A nanobody against the sporulation protein YyaC

The starting design is a nanobody that lies across helices and neighbouring loops of the sporulation protein YyaC. The target sequence may represent just one domain of that protein.

Target sequence: MDILKISYNNLNAISKISEVLRDIVNEDTLIVCIGSDRVLADSLAPMIGSILEKSTIRNKIFGVLGDSIHALNLEQKIQAIKNNYPNSNIIAIDACISKISDKGTIIISNKPVKPGLGVDKKLLEVGDYSIVGIIGRNKYDIYDTSDPELILDLADVISKSLISILLEKEERMIV

Starting nanobody: EVQLVESGGGVVQPGGSLRLSCVASRIIVSDQVMAWYRQTPGNQRDWLATIFFNGHTFYADSVKGRFTVSRDNAKNTVYLQMNSLRPEDTALYYCRDFLNNYWGQGTLVTVSS

Predicted structure:
């Protein structure tokens, strides 16, 4: 079920995303960013992972630029995560195409992601919750460079939203 | 105040090379997501290249293979090496701290015979 759909350029996007995430993420949440760092369009999630890793949040982050989680290593990486953190909830971050939602839409849902940009083949489902950035309407849009900055803008909004709520929760834990 | 100061623009013949510099003050470029843009008259700024704090780089297809973004952390400077320049590369070139939205003033590159 989709909990929130919002455009990255909505003036209240960060605050609305953070408010929804307040009930979804906590200090024990694993953040799993799925995407290859070899193509800009598929790099949304590992960009977010790298921004989060650079920040001061204490959550475990999997999938960053230079150490990405993608179709070739997904099963191995996810199994290792579940073995090491069997009781932790997972929020999965991915990029998708959609014929229904406009590009630049951020979707938060209580469903796992099925990794694979524009691929109809079933892949391993990842996450108890998901954050998905819509990057195009079809696979040809993701190779069209007419809006290459969109990926960076989506990464900015999603990462800031997560950082904002997770740092807020860390501050409250000390009291 | 944070300042980004671009330099290295000028006039060059087609096929030539230039290196642009962006010197930053009051931020550390190796902690930022730094980007290069260009703008031609009557158009919006076009993204060209980005370098992440971990050294990972991304390029627009129009410049991939010809332009290289890099940095020198000791000089707090981001570079754009431009090779195989074409007349259509003529533009005002800007440096940006992407996540904090700081822009430089730009440096002009003219590619002409």
């Amino acid at each position: 079920m989709d909990i929130l759909k919002i455009s990255y350029n909505n003036l209240n996007a960060i605050s609305k995303i953070s408010e929804v995430l307040r009930d979804i993420v906590n200090e024990d949440t694993l953040i799993v960013c799925i995407g290859s760092d070899r193509v800009l369009a598929d790099s949304l999630a590992p960009m977010i992972g790298s921004i989060l890793e650079k920040s001061t949040i204490r959550n475990k982050i999997f999938g960053v630029l230079g150490d990405s989680i993608h179709a070739l290593n997904l099963e191995q990486k996810i199994q290792a995560i579940k073995n090491n953190y069997p009781n932790s909830n997972i929020i999965a971050i991915d990029a998708c195409i959609s014929k229904i939602s406009d590009k630049g839409t951020i979707i938060i849902s209580n469903k796992p992601v099925k990794p694979g940009l524009g691929v109809d083949k079933k892949l391993l489902e990842v996450g108890d919750y998901s954050i998905v950035g819509i990057i195009g309407r079809n696979k040809y849009d993701i190779y069209d460079t007419s809006d290459p900055e969109l990926i960076l803008d989506l990464a900015d909004v999603i990462s800031k939203s997560l950082i904002s709520i997770l740092l807020e929760k860390e501050e409250r834990m000390i009291v | 105040e944070v300042q980004l100061v671009e330099s290295g623009g000028g006039v060059v013949q087609p096929g030539g090379s230039l290196r642009l510099s962006c010197v930053a003050s009051r931020i550390i470029v190796s902690d930022q997501v730094m980007a290069w843009y260009r703008q031609t008259p009557g158009n919006q700024r076009d993204w060209l290249a980005t370098i992440f704090f971990n050294g990972h780089t991304f390029y627009a297809d129009s410049v991939k293979g010809r332009f290289t973004v890099s940095r020198d952390n000791a000089k707090n400077t981001v570079y754009l090496q431009m090779n195989s320049l074409r007349p259509e590369d003529t533009a005002l070139y800007y440096c940006r701290d992407f996540l904090n939205n700081y822009w430089g003033q730009g440096t002009l590159v003219t590619v002409s015979s």

Residues are numbered sequentially along each chain, not by an antibody scheme. All structures and binding outcomes here come from computation, and none has been measured.

The binder's CDR2 brings Phe52, Phe53, His56 and Phe58 onto a surface that includes the target's Leu40, Met47, Ile51 and Leu65, while its Asn54 hydrogen-bonds to the backbone of target Leu65. In CDR3, Arg96 forms a salt bridge with target Glu149, Phe98 rests on target Leu152 and Asp153, and Leu99 meets target Ile51 and Asp156. From the framework, Tyr37 hydrogen-bonds to target Glu149, and Trp47 lies against target Leu40, Pro148 and Leu152. Asp31 in CDR1 pairs with target Lys54. Each round makes substitutions in the running best and is compared with it.

Round 1. F98W enlarges the CDR3 ring that rests on the target's Leu152 and Asp153. Computed binding goes up, and this variant becomes the running best. Trp98 keeps target Leu152 and trades Asp153 for Met47. The broader indole probably suits these two hydrophobic side chains better than a phenyl ring lying partly against an acid.

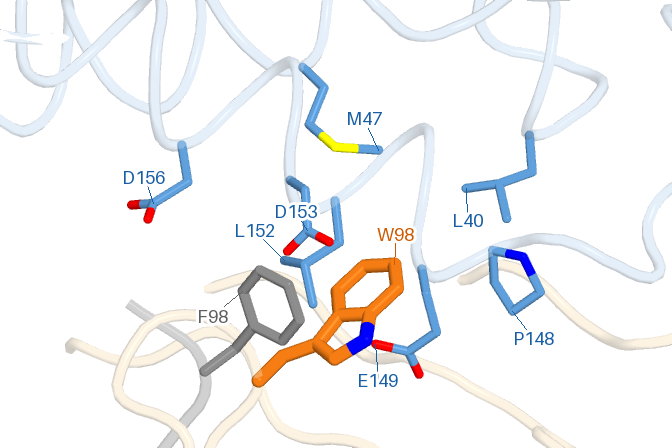
F98W, with the old side chain in gray, the new one in orange and target residues, including Met47, Leu152 and Asp153, in blue. Dashes in these pictures mark polar contacts in a single prediction; some don't hold up in repeat predictions, and the text doesn't count them.

Round 2. F58H replaces the CDR2 ring that covers target Val39, Leu40, Ser43 and Leu65. Computed binding goes down, so Phe58 stays. His58 hydrogen-bonds to the backbone of target Asp37 and touches Arg38, Val39 and Leu40, but leaves Ser43 and Leu65. Binder Asp31 also loses its salt bridge to target Lys54. In this setting, the new bond apparently does not repay those losses.

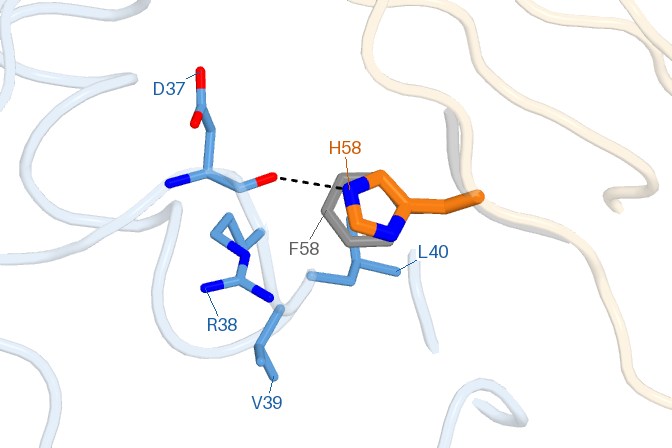
F58H near target Asp37, Arg38, Val39 and Leu40, with the old binder laid onto the new pose.

Round 3. W98F/L99H changes CDR3 neighbours: Trp98 contacts target Met47 and Leu152, and Leu99 contacts target Ile51, Leu152 and Asp156. The pair lowers computed binding and is dropped. Phe98 sits on target Leu152, Asp153 and Asp156, while His99 only grazes Asp156 and Lys160. Round 1 already favors tryptophan at 98, so the histidine's share of the loss is unclear.

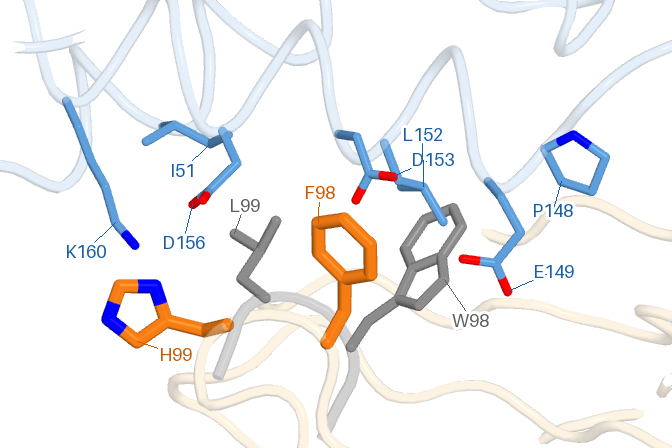
W98F/L99H beside target Ile51, Leu152, Asp153, Asp156 and Lys160.

Round 4. F58Y adds a hydroxyl to the ring lying on target Val39, Leu40, Ser43 and Leu65. Computed binding falls, and the running best is unchanged. Of those partners, Tyr58 retains only Leu40. The hydroxyl may be hard to accommodate, displacing the ring without earning a hydrogen bond.

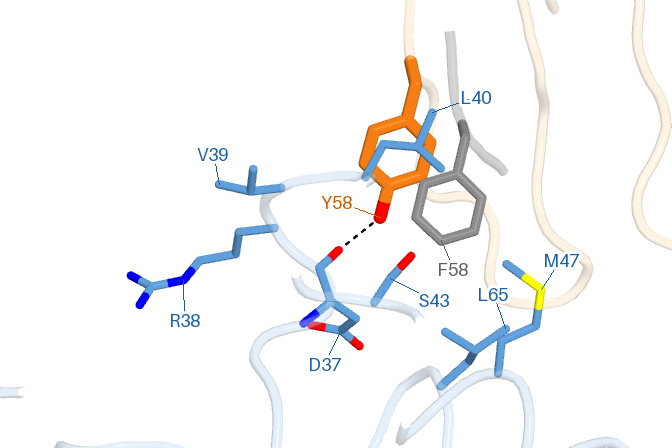
F58Y among target Val39, Leu40, Ser43 and Leu65.

Round 5. N54D puts an acid in place of the CDR2 amide that hydrogen-bonds to the backbone of target Leu65. Computed binding goes down sharply, and Asn54 is kept. Asp54 merely brushes target Ser50 and Leu65. If the amide donates to a backbone carbonyl, the loss makes sense, since a carboxylate cannot donate and would face that oxygen with a negative charge.

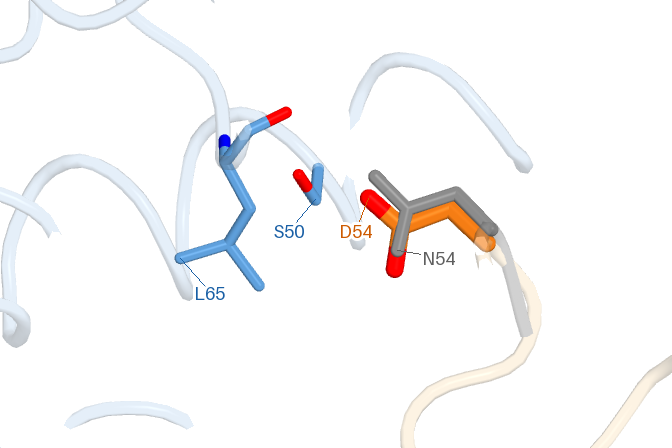
N54D next to target Ser50 and Leu65.

Round 6. S30R/W98F alters CDR1's Ser30, which only skims target Lys54, along with Trp98, which lies on target Met47 and Leu152. The result is a large drop in computed binding, and neither substitution is kept. Arg30 finds no stable partner, and Phe98 holds only target Leu152. The smaller ring likely explains part of the drop. A positive charge near target Lys54 could add to it, but S30R is not tested alone.

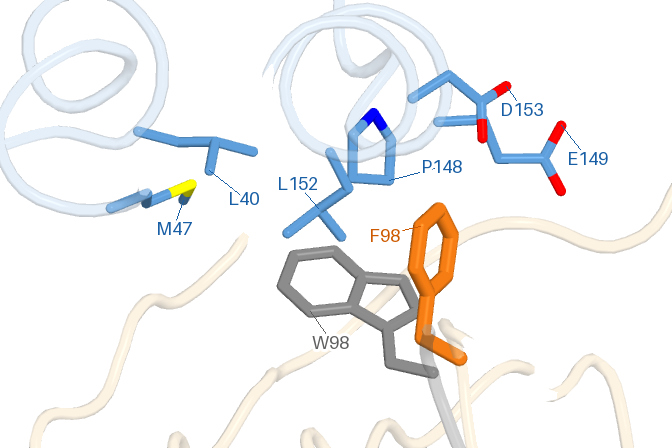
The W98F substitution, with target Leu40, Met47, Pro148 and Leu152.

Round 7. R96G removes the CDR3 side chain that forms a salt bridge with target Glu149. Computed binding goes down steeply, so Arg96 remains. Gly96 has no lasting contact with the target, and binder Trp98 loses target Met47. The binder's Arg45 now pairs with Glu149, but this seems a poor replacement. Glycine may also loosen the loop.

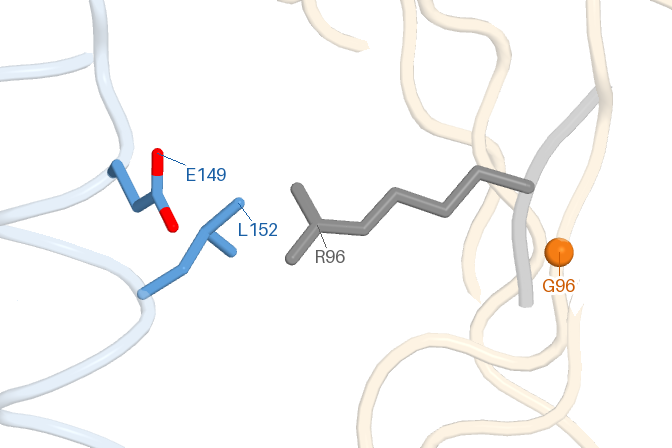
R96G facing target Glu149 and Leu152.

Round 8. L99S swaps the leucine against target Ile51, Leu152 and Asp156 for a small polar residue. Down goes computed binding, and the variant is set aside. Ser99 makes no consistent contact, and its neighbour Trp98 comes off target Met47. Serine is probably too short and too polar to cover this surface.

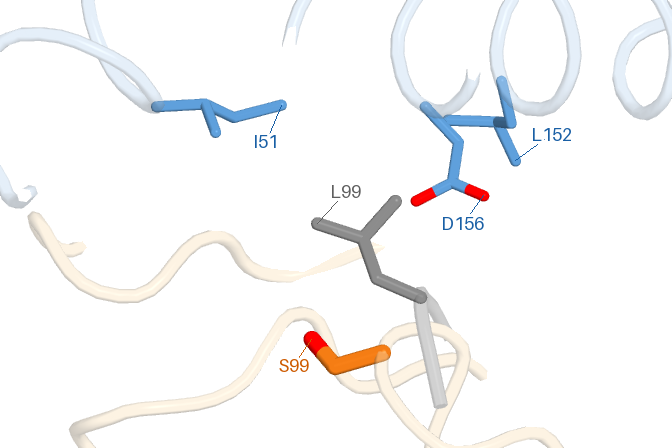
L99S near target Ile51, Leu152 and Asp156.

Round 9. R96M puts a long, neutral side chain in place of the arginine paired with target Glu149. Computed binding falls a long way, leaving the running best as it is. Met96 does not engage the target, and the binder's Trp98 and Leu99 lose target Met47 and Leu152, respectively. Together with round 7, this suggests that length alone is not enough and that the charged tip matters.

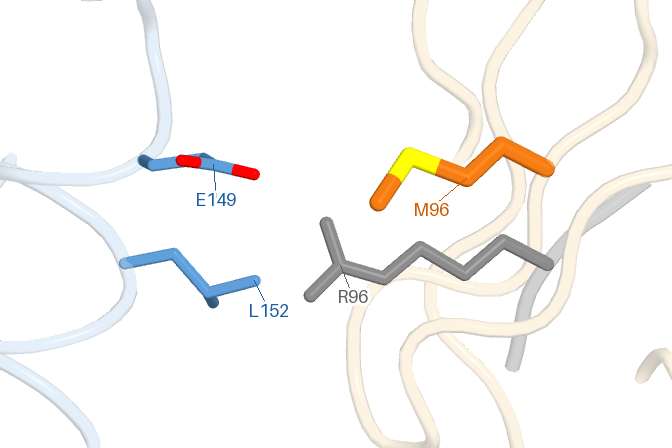
R96M opposite target Glu149 and Leu152.

Round 10. N54Y places an aromatic ring where the binder's asparagine bonds to the backbone of target Leu65. Computed binding goes down, and the substitution is discarded. Tyr54 makes only glancing contact with target Lys54, and binder His56 loses a hydrogen bond to the backbone of target Asp37. As with aspartate, the bond to Leu65 is gone, so this pose appears to prefer a compact amide here.

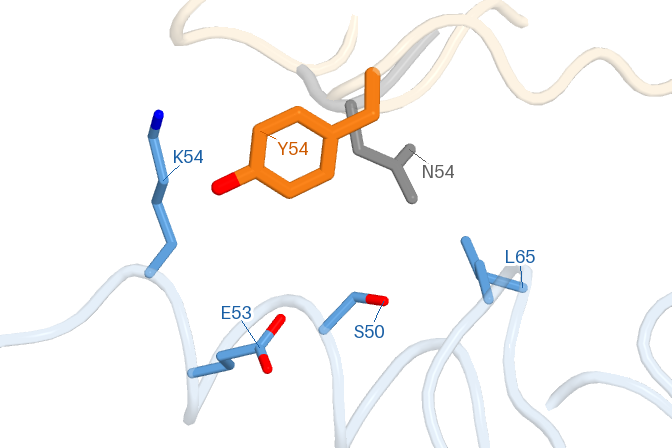
N54Y with target Ser50, Glu53, Lys54 and Leu65.

Round 11. F53D/L99T changes Phe53, which lies on target Ser50, Ile51 and Lys54, and Leu99, which lies on target Ile51, Leu152 and Asp156. Computed binding drops heavily, and both are rejected. The variant cannot be placed reliably on the target, so there are no new contacts to interpret. Losing hydrophobic cover over target Ile51 is a plausible cause, though the two substitutions cannot be separated.

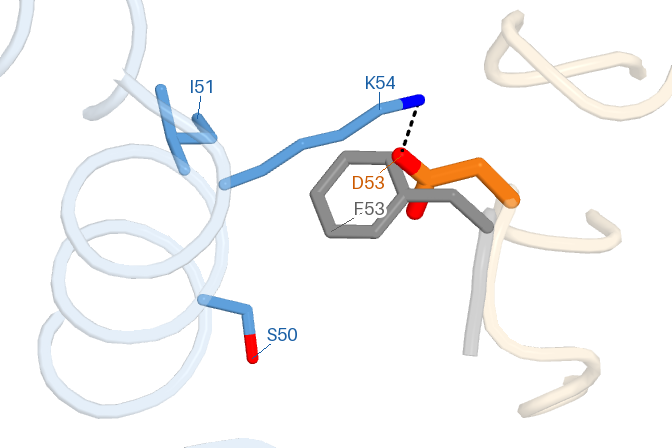
The F53D substitution, with target Ser50, Ile51 and Lys54.

Round 12. W98V replaces the indole on target Met47 and Leu152 with a short, branched side chain. This sends computed binding down, and Trp98 stays. Val98 touches only target Leu152, which binder Leu99 now loses. Like phenylalanine, valine does not reach target Met47, suggesting that size matters here as well as hydrophobicity.

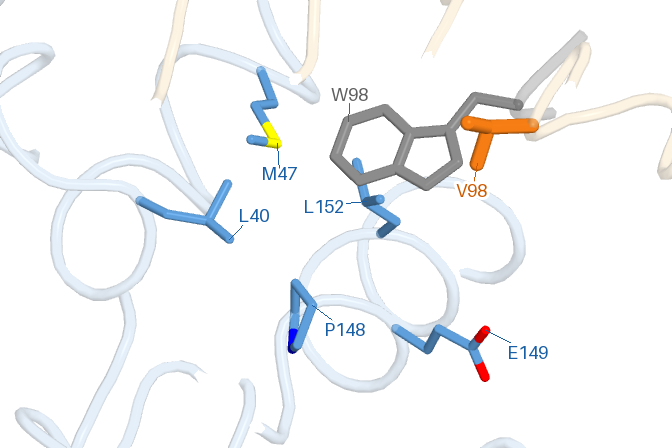
W98V beside target Met47, Pro148 and Leu152.

Round 13. F52K exchanges the CDR2 ring on target Met47 and Leu65 for a lysine. Computed binding goes down by a wide margin, so Phe52 is retained. The predicted placement of the binder becomes uncertain. A likely reason is that the old pose would press a charge against nonpolar side chains, with nothing to make up for the water it sheds.

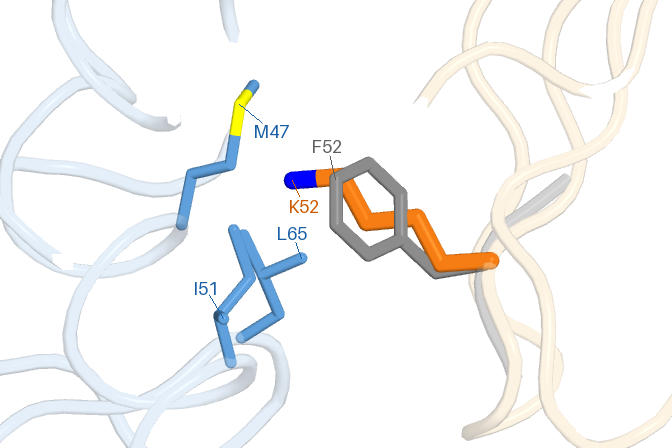
F52K near target Met47, Ile51 and Leu65, with the variant laid onto the earlier design's pose.

Round 14. F58L/R96H alters both the ring on target Val39, Leu40, Ser43 and Leu65 and the arginine paired with target Glu149. Computed binding ends up far lower, and the pair is dropped. Leu58 only brushes target Asp37, Arg38 and Ser43, while His96 has no stable contact. Rounds 7 and 9 suggest that losing the arginine could be enough, which leaves the leucine's effect unresolved.

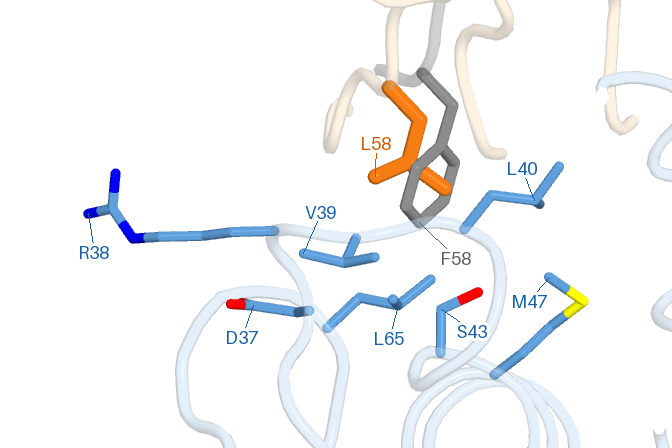
The F58L substitution, with target Asp37, Arg38, Val39, Leu40 and Ser43.

Round 15. L99V shortens the side chain against target Ile51, Leu152 and Asp156 while keeping it hydrophobic. Computed binding goes down, so Leu99 remains. Val99 has no lasting hold on the target, and binder Trp98 loses target Met47. Since valine and serine fare alike, leucine's reach and shape probably matter beyond its nonpolar character.

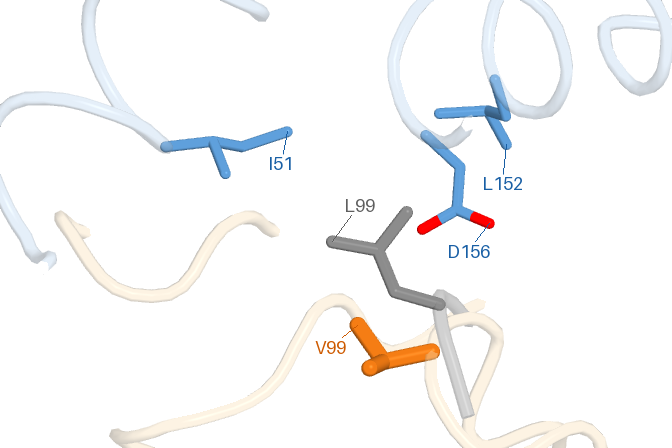
L99V facing target Ile51, Leu152 and Asp156.

Round 16. F53Y adds a hydroxyl to the CDR2 ring on target Ser50, Ile51 and Lys54. Computed binding goes up, making this variant the running best. Tyr53 touches the same residues and gains no hydrogen bond to the target, so the contacts do not explain the improvement.

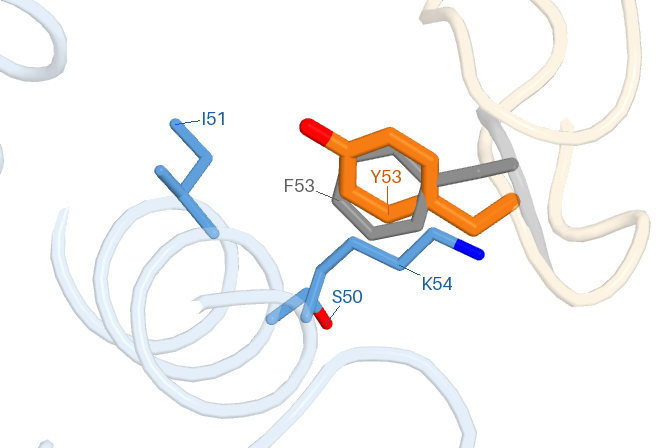
F53Y against target Ser50, Ile51 and Lys54.

Round 17. Y53L/F58H replaces the tyrosine on target Ser50, Ile51 and Lys54 and the phenylalanine on target Val39, Leu40, Ser43 and Leu65. Computed binding rises, and both substitutions are carried forward. The binder shifts: Leu53 settles on target Leu65, while His58 bonds to the backbone of target Asp37 and rests on Val39 and Leu40. Binder Trp47 gains target Thr145, but binder Asp31 and Asn54 lose their bonds to target Lys54 and Leu65. F58H alone lowers computed binding in round 2, so Leu53 may let the binder adopt a position that suits the histidine. Y53L is not tested alone, however, and the credit belongs to the pair.

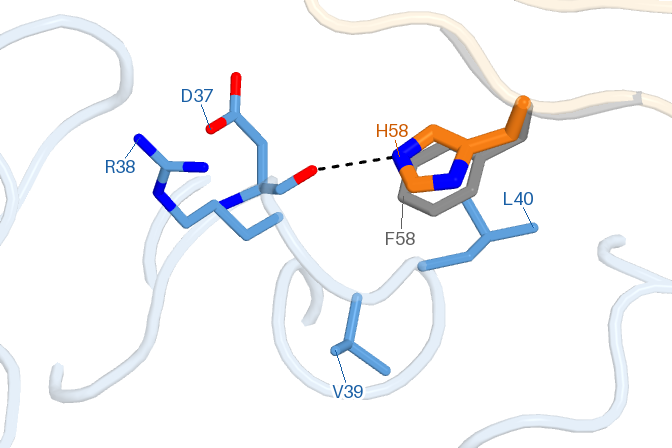
The F58H substitution near target Asp37, Arg38, Val39 and Leu40, with the old binder laid onto the new pose.

The round 17 design is the best overall. It differs from the start by F53L/F58H/F98W, its computed binding is far higher, and its interface is predicted with confidence.

Final nanobody: EVQLVESGGGVVQPGGSLRLSCVASRIIVSDQVMAWYRQTPGNQRDWLATIFLNGHTHYADSVKGRFTVSRDNAKNTVYLQMNSLRPEDTALYYCRDWLNNYWGQGTLVTVSS

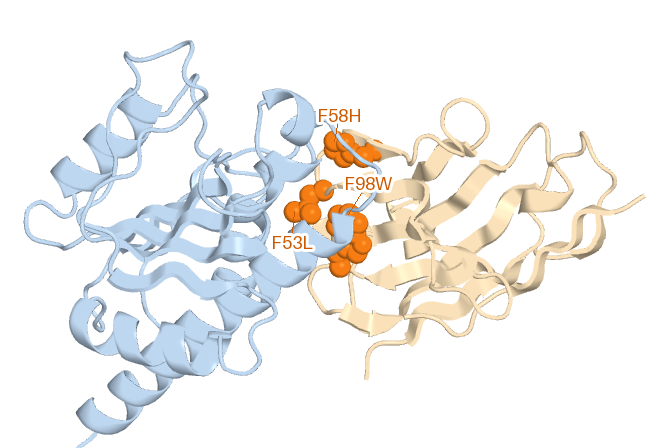
The final complex, with the target in pale blue, the binder in pale orange and side chains that differ from the start as orange spheres.

The predictions favor a binder that covers the target's hydrophobic patch of Leu40, Met47, Leu65, Pro148 and Leu152. On the binder, that means phenylalanine at 52, a large indole at 98 and leucine at 99, supported by framework Trp47. In the final pose, Trp98 lies on target Leu40, Pro148 and Leu152, and Leu99 on target Met47 and Leu65. These partners differ from earlier ones, so the exact pairings depend on the pose.

Around that patch, the predictions favor specific polar partners. Target Glu149 calls for an arginine at binder position 96 and also bonds to binder Tyr37. The target loop around Asp37 takes hydrogen bonds from binder His56 and His58, although histidine at 58 is favored only alongside Leu53. With phenylalanine at 58, tyrosine at 53 does better than phenylalanine.

The predictions argue against a lysine at binder position 52, smaller side chains at 98 or 99, and removing the charge at 96. In the earlier pose they also disfavor tyrosine at 58, and aspartate or tyrosine at 54. Because the binder can shift, each of these preferences is best judged together with the residues around it.